Student: A phenylalanine on a loop at the very start of the target chain stands out beside a mostly helical site. The target is a YdhG-like domain-containing protein from the Terrabacteria group: MFRYNADATAYIESRVSPQREICQALRELILGNFQHMVEEYKWRYPAYYYQRRRICLIGGFKHHANIELFYGAHLKDSKGQIAGLGKHTRHIKFTSLKEIDAPYLVDLVQQSITLSQTNPRR

The starting nanobody, numbered sequentially along its chain, is: QVQLVESGGGLVQAGGSLRLSCTASGRTFGIFLMAWFRQAPGKEREFLATVFFLSNKTYYMDSVKGRFTISRDKGKNTVYLQMDSLKPEDTAVYYCTAQLVTGSKGEYWGQGTQVTVSS

In silico complex, binder last:
């Protein structure tokens, strides 16, 4: 079995379609491509830590799902999909599985890991 | 650089069954999910079922849960959609998609296969 957090699993399974499937896809991308990523359940959402640094979290809502990127304002955004007005934390919104661009998201998570190791935020 | 080929579509009477298959070929390393969608005339393309390659977890749209089953052939990049208790409302073009974590294009689609359910 993959390194799923039990509370994060319960959260994802309780979402309605398509947010449930979107959250599962995001979880698979994050855990499957970053061997040392740790899934936790924080602030009532699945949250992802790399070497004890927070990287992102995911959520499923009534009409969309989000990935929240704690370093979002500081990433090189090749496709311009990062949104929000936060000073540091930004997000990407998804309304269907087909909107998930896996290589793009993996790159953003990798950049976040790199920033977390050189410029940690509290 | 990934090609998806669907097969198994056709005409079937209501209550019948069909099994669709989809094989990914080309530079298929890095597939992390495959899924089925369908598009009925005059409607938007809709999600039906997905299987995640890392966990082997499957999910279904509520309206097909219990009637449709997605599965994959381990060791091949082939997925199946077993469709049982078919209804005329299931008439649509069925599309296979694959998402990859590698390469410059993360999403690939097949050409579609027609399923027609007569009453």
């Amino acid at each position: 079995m993959f390194r799923y957090n039990a509370d994060a699993t319960a959260y994802i399974e309780s979402r309605v379609s398509p947010q449930r499937e979107i959250c599962q896809a995001l979880r698979e991308l994050i855990l499957g491509n970053f061997q040392h990523m740790v899934e936790e359940y924080k602030w009532r959402y699945p949250a992802y830590y790399y070497q004890r640094r927070r990287i992102c979290l995911i959520g499923g809502f009534k009409h969309h799902a989000n990935i929240e990127l704690f370093y979002g304002a500081h990433l090189k955004d090749s496709k311009g999909q990062i949104a929000g007005l936060g000073k540091h934390t930004r997000h990407i919104k998804f309304t269907s599985l087909k909107e998930i661009d896996a290589p793009y998201l993996v790159d953003l998570v990798q950049q976040s890991i790199t920033l977390s190791q050189t410029n940690p935020r509290r | 650089q990934v090609q998806l080929v669907e097969s198994g579509g056709g005409l079937v009477q209501a209550g019948g069954s069909l099994r669709l298959s989809c094989t990914a070929s080309g530079r298929t390393f890095g597939i992390f999910l495959m899924a089925w969608f369908r598009q009925a005339p005059g409607k938007e393309r809709e999600f039906l079922a997905t299987v995640f390659f890392l966990s082997n977890k499957t999910y279904y749209m509520d309206s097909v849960k219990g009637r449709f089953t997605i599965s994959r052939d381990k060791g091949k990049n082939t997925v199946y959609l077993q469709m049982d208790s078919l209804k005329p409302e299931d008439t649509a073009v069925y599309y296979c998609t694959a998402q990859l974590v590698t390469g410059s294009k993360g999403e690939y689609w097949g050409q579609g296969t027609q399923v027609t359910v007569s009453s």

How do we judge a mutation?

Tutor: We compare each mutant with the parent sequence, the best design so far. All structures and outcomes here are computed, and none has been checked by experiment. At the start, the nanobody has no reliable docking position.

Student: What does L54H, in CDR2, do to affinity?

Tutor: It leaves predicted affinity about the same. Neither leucine nor histidine yields a trustworthy complex, so there are no contacts to interpret. L54 stays.

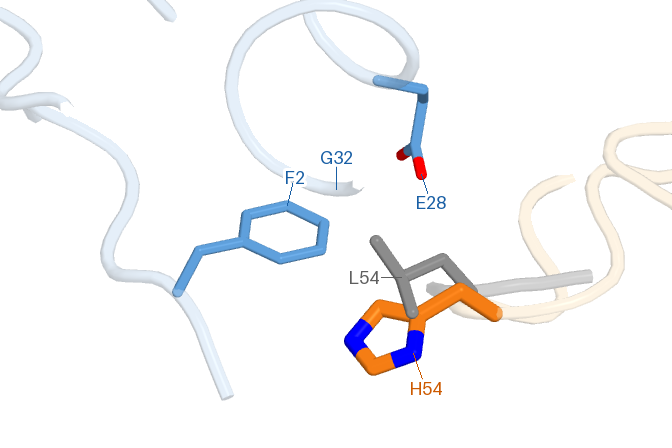
L54H with target F2, E28 and G32, showing the old side chain in gray, the new in orange and target residues in blue. The close-ups each come from a single predicted structure, whose polar contacts are dashed; a bond that most other predictions lack is treated as absent in the text.

Student: Is Q99N, in CDR3, tolerated without loss of affinity?

Tutor: Yes, and predicted affinity even improves. A credible complex appears, with N99 hydrogen-bonding to the backbone of target I100. Asparagine is one carbon shorter than glutamine, which may place its amide at a better distance. This mutant becomes the parent sequence.

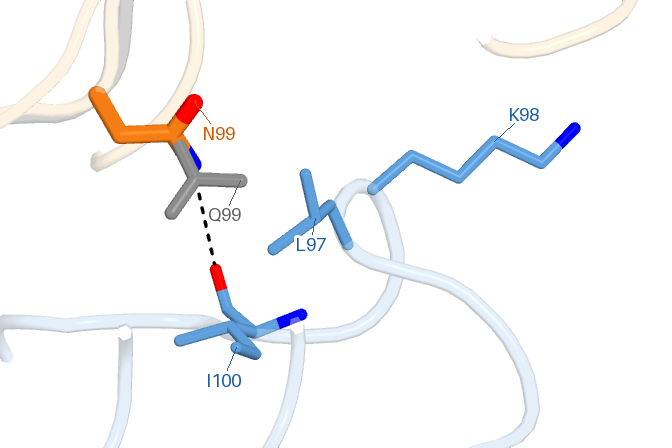
Q99N with target L97, K98 and I100.

Student: Does V101A, also in CDR3, favour binding or disfavour it?

Tutor: The model disfavours it. Valine rests against target N33, whereas with alanine the docking becomes uncertain. A lone methyl group probably fills too little space.

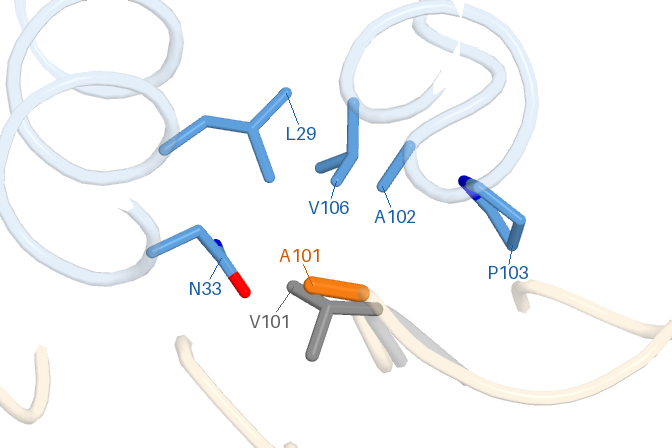
V101A with target L29, N33, A102, P103 and V106.

Student: Could V101D cost the binder some of its grip?

Tutor: Yes, the predicted grip loosens greatly, and again no dependable complex forms. Aspartate is near valine's size but charged, and burying charge is costly. Both mutants suggest that the spot beside target N33 suits nonpolar bulk, so V101 stays.

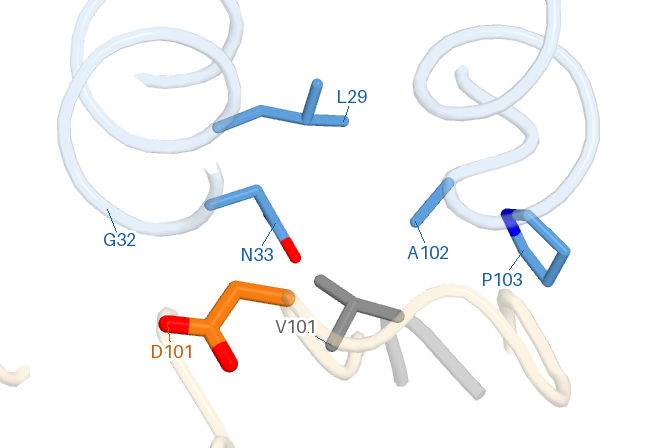
V101D with target L29, G32, N33, A102 and P103.

Student: True or false: G106M, in CDR3, would boost affinity.

Tutor: False; predicted affinity goes down. Glycine only grazes target P103, and methionine leaves the placement in doubt. The loop may need glycine's small size or flexibility, so we keep it.

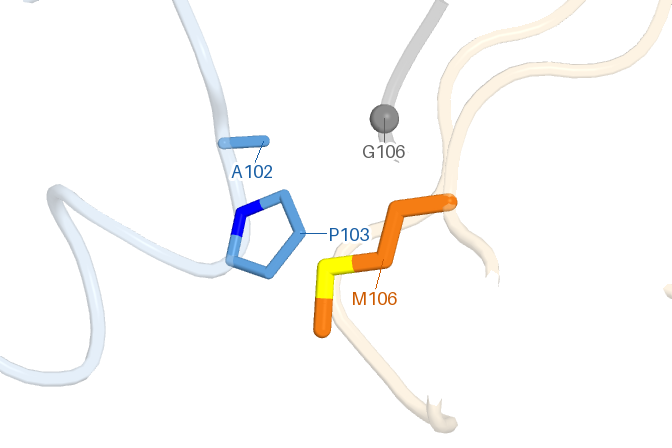
G106M with target A102 and P103.

Student: What happens to affinity with F32Y, in CDR1?

Tutor: It falls sharply in the prediction. Phenylalanine lies against target A25, L29 and A102, while tyrosine gives no convincing complex. That nonpolar patch probably offers the added hydroxyl neither room nor a partner. F32 stays.

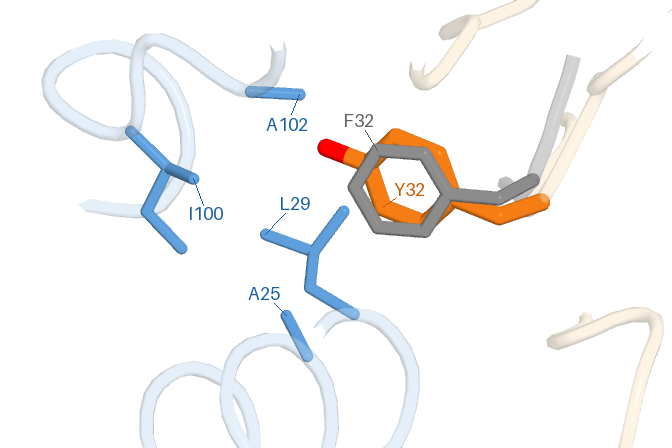
F32Y with target A25, L29, I100 and A102.

Student: Can CDR3 take E107I without losing affinity?

Tutor: Yes, and computed affinity improves greatly. Both side chains lean on target K98. Glutamate looks like lysine's natural partner, but lysine also has a long hydrocarbon stem, which isoleucine may cover better. Binder M61 also gains contact with target S17, and binder V101 with target A102. This is the new parent sequence.

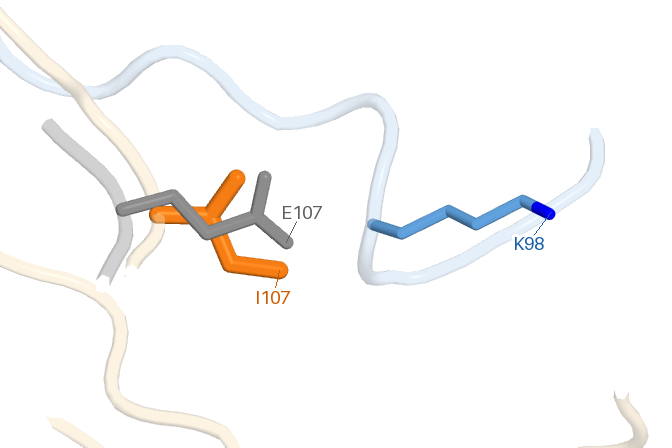
E107I with target K98.

Student: Is T50M, in CDR2, good or bad for binding?

Tutor: Bad, the model says. Methionine meets target E21 and L97, just as threonine does. Binder L54 and S55 gain contacts with target G32 and F2 respectively, but binder M61 loses target S17. The longer side chain may shift the binder's seating, so T50 stays.

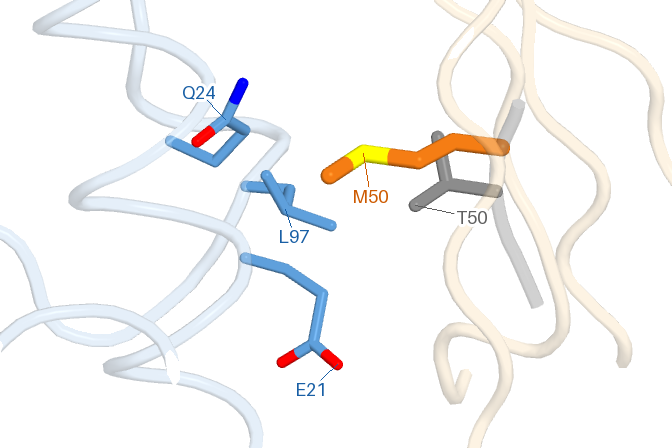
T50M with target E21, Q24 and L97.

Student: Might G103V, in CDR3, weaken the hold?

Tutor: Yes, the predicted hold weakens, and we keep glycine. Either residue merely brushes target P103, so the contacts don't explain the loss.

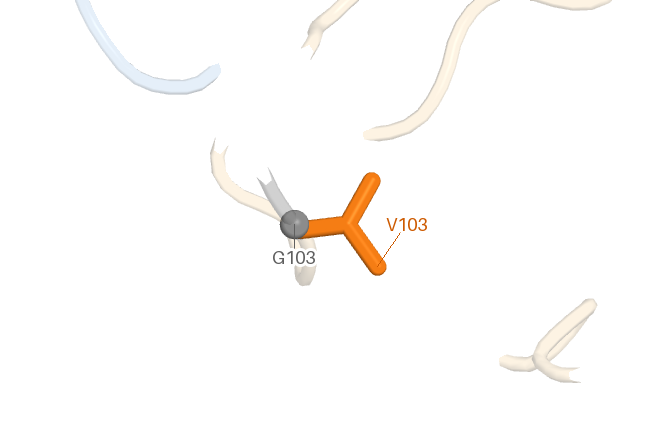
G103V, with no target residue close enough to draw.

Student: True or false: L100D, in CDR3, would raise affinity.

Tutor: False; predicted affinity stays roughly level. Leucine and aspartate both just skim target A102 and P103, so the chemistry here probably matters little. The parent sequence keeps L100.

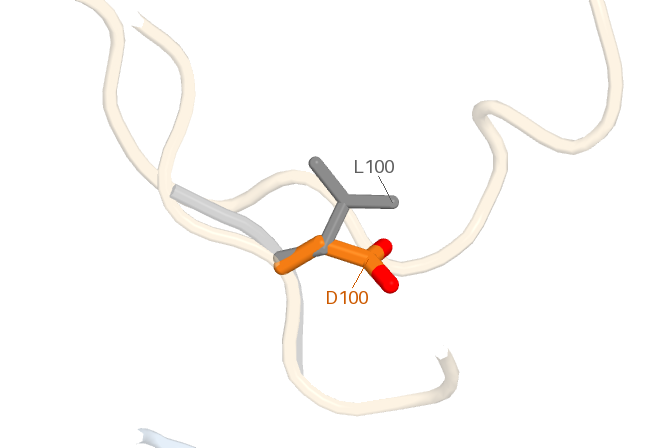
L100D, with no target residue near enough to show.

Student: How does S55I, in CDR2, affect affinity?

Tutor: It raises predicted affinity. Serine hydrogen-bonds to target E28; isoleucine gives that up and nestles against target F2, Y4 and Q24. Covering those aromatic rings plausibly outweighs the lost bond.

The interface adjusts elsewhere too. Binder F32 trades target A102 for E28, while binder F47 and F52 gain target P18 and E21 respectively. Binder Y59 loses target Q24, and the backbone of binder Y60 loses its hydrogen bond to target R20. This mutant becomes the parent sequence.

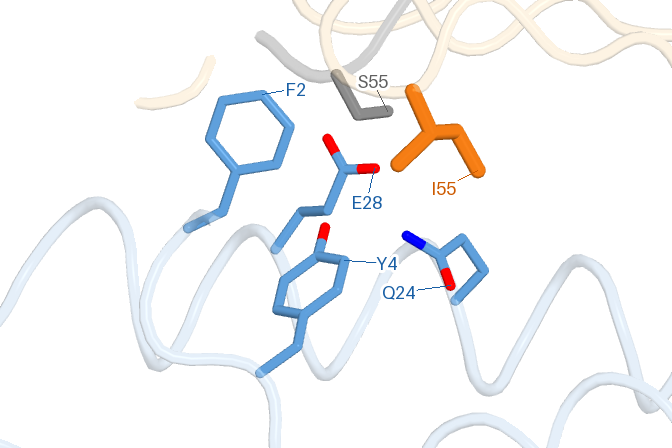
S55I with target F2, Y4, Q24 and E28.

Student: Is G106A tolerated in CDR3?

Tutor: No, much of the predicted affinity is lost. Glycine now sits lightly beside target I100, A102 and P103, whereas alanine presses on target D101. Even a methyl group may crowd this spot or alter the loop's shape.

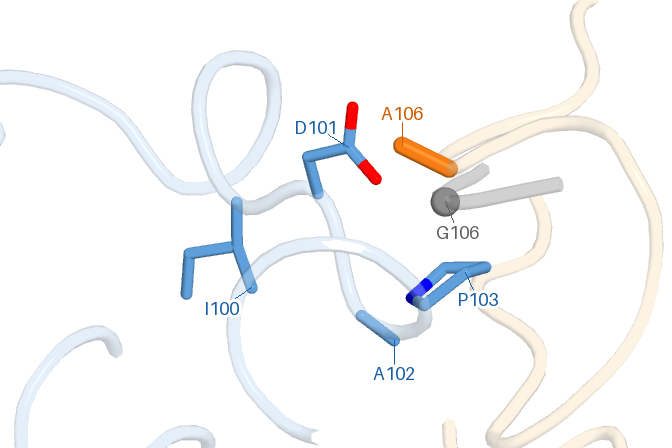
G106A with target I100, D101, A102 and P103.

Student: Does G106N help binding or hinder it?

Tutor: It strongly hinders predicted binding. Asparagine hydrogen-bonds to the backbone of target I100 and lies against target D101, A102 and P103, while binder F47 loses target P18. New local contacts don't guarantee a better interface. With methionine, alanine and asparagine all losing, glycine probably supplies a close fit or backbone shape that they cannot. G106 stays.

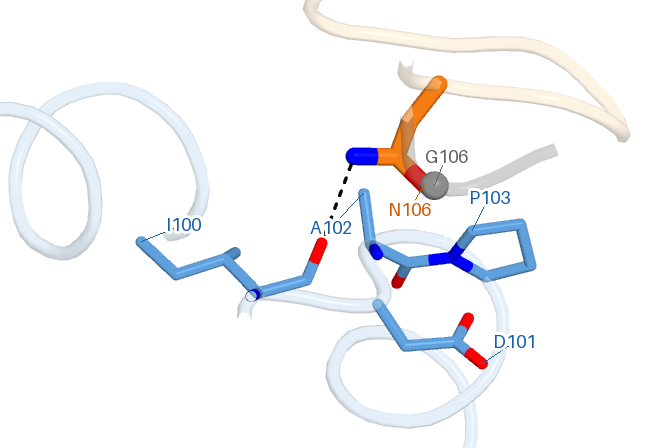
G106N with target I100, D101, A102 and P103.

Student: Could F52R, in CDR2, loosen the grip?

Tutor: Yes, the modelled grip loosens drastically. Phenylalanine covers target E21, Q24 and A25 along a helix, but with arginine the complex is no longer credible. Despite the nearby glutamates, this surface seems to suit a flat nonpolar ring better than a flexible positive side chain. F52 stays.

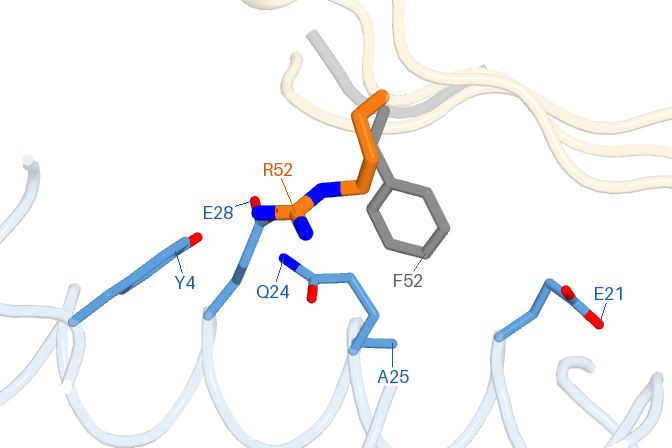
F52R laid onto the earlier design's pose, with target Y4, E21, Q24, A25 and E28.

Student: True or false: N99Q, restoring the original CDR3 residue, would boost affinity.

Tutor: False; predicted affinity drops steeply, and the docking turns unreliable. N99 now makes only faint contact with target I100, so its earlier hydrogen bond cannot be the whole explanation. The shorter side chain may simply fit better or help shape CDR3, and it stays.

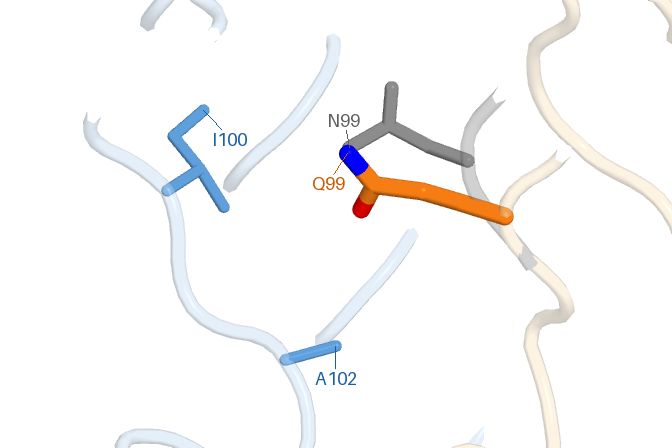
N99Q with target I100 and A102.

Student: Which design comes out best overall?

Tutor: The one carrying Q99N, E107I and S55I. It has a confidently modelled interface and is predicted to bind far better than the start: QVQLVESGGGLVQAGGSLRLSCTASGRTFGIFLMAWFRQAPGKEREFLATVFFLINKTYYMDSVKGRFTISRDKGKNTVYLQMDSLKPEDTAVYYCTANLVTGSKGIYWGQGTQVTVSS

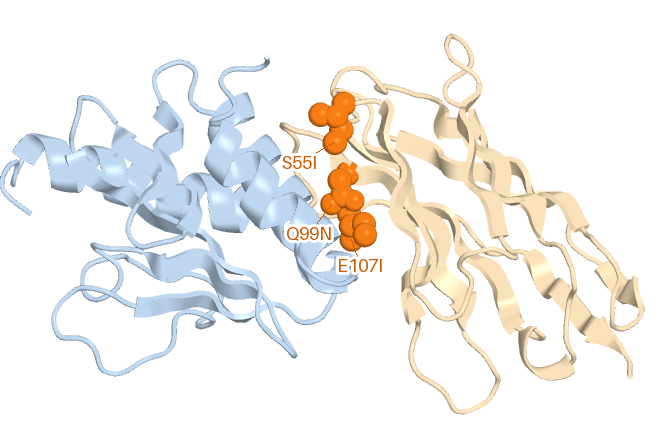
The final complex, with the target in pale blue, the binder in pale orange and side chains that differ from the start as orange spheres.

Student: So what does this target want from a binder?

Tutor: The predictions favour nonpolar cover for its helices and neighbouring loops. Binder F32 lies on target A25, E28 and L29, and binder F52 on target E21, Q24 and A25. A compact T50 suits target E21 and L97. Isoleucine at binder position 55 covers target F2 and Y4, while isoleucine at 107 joins framework F37 and W109 around target K98. Binder V101 rests on target G32, with its backbone hydrogen-bonded to target N33.

Other modelled contacts go untested by mutation. Binder K57 forms a salt bridge and Y59 a hydrogen bond with target E13. The backbone of binder Y60 bonds to target S17, and binder F47 and M61 lie against target P18.

Within the binder, the predictions favour asparagine at 99 and glycine at 103 and 106, while position 100 appears forgiving. They argue against a hydroxyl on the ring at 32, methionine at 50, a smaller or acidic residue at 101, and trading the ring at 52 for a charge just because an opposite charge lies nearby.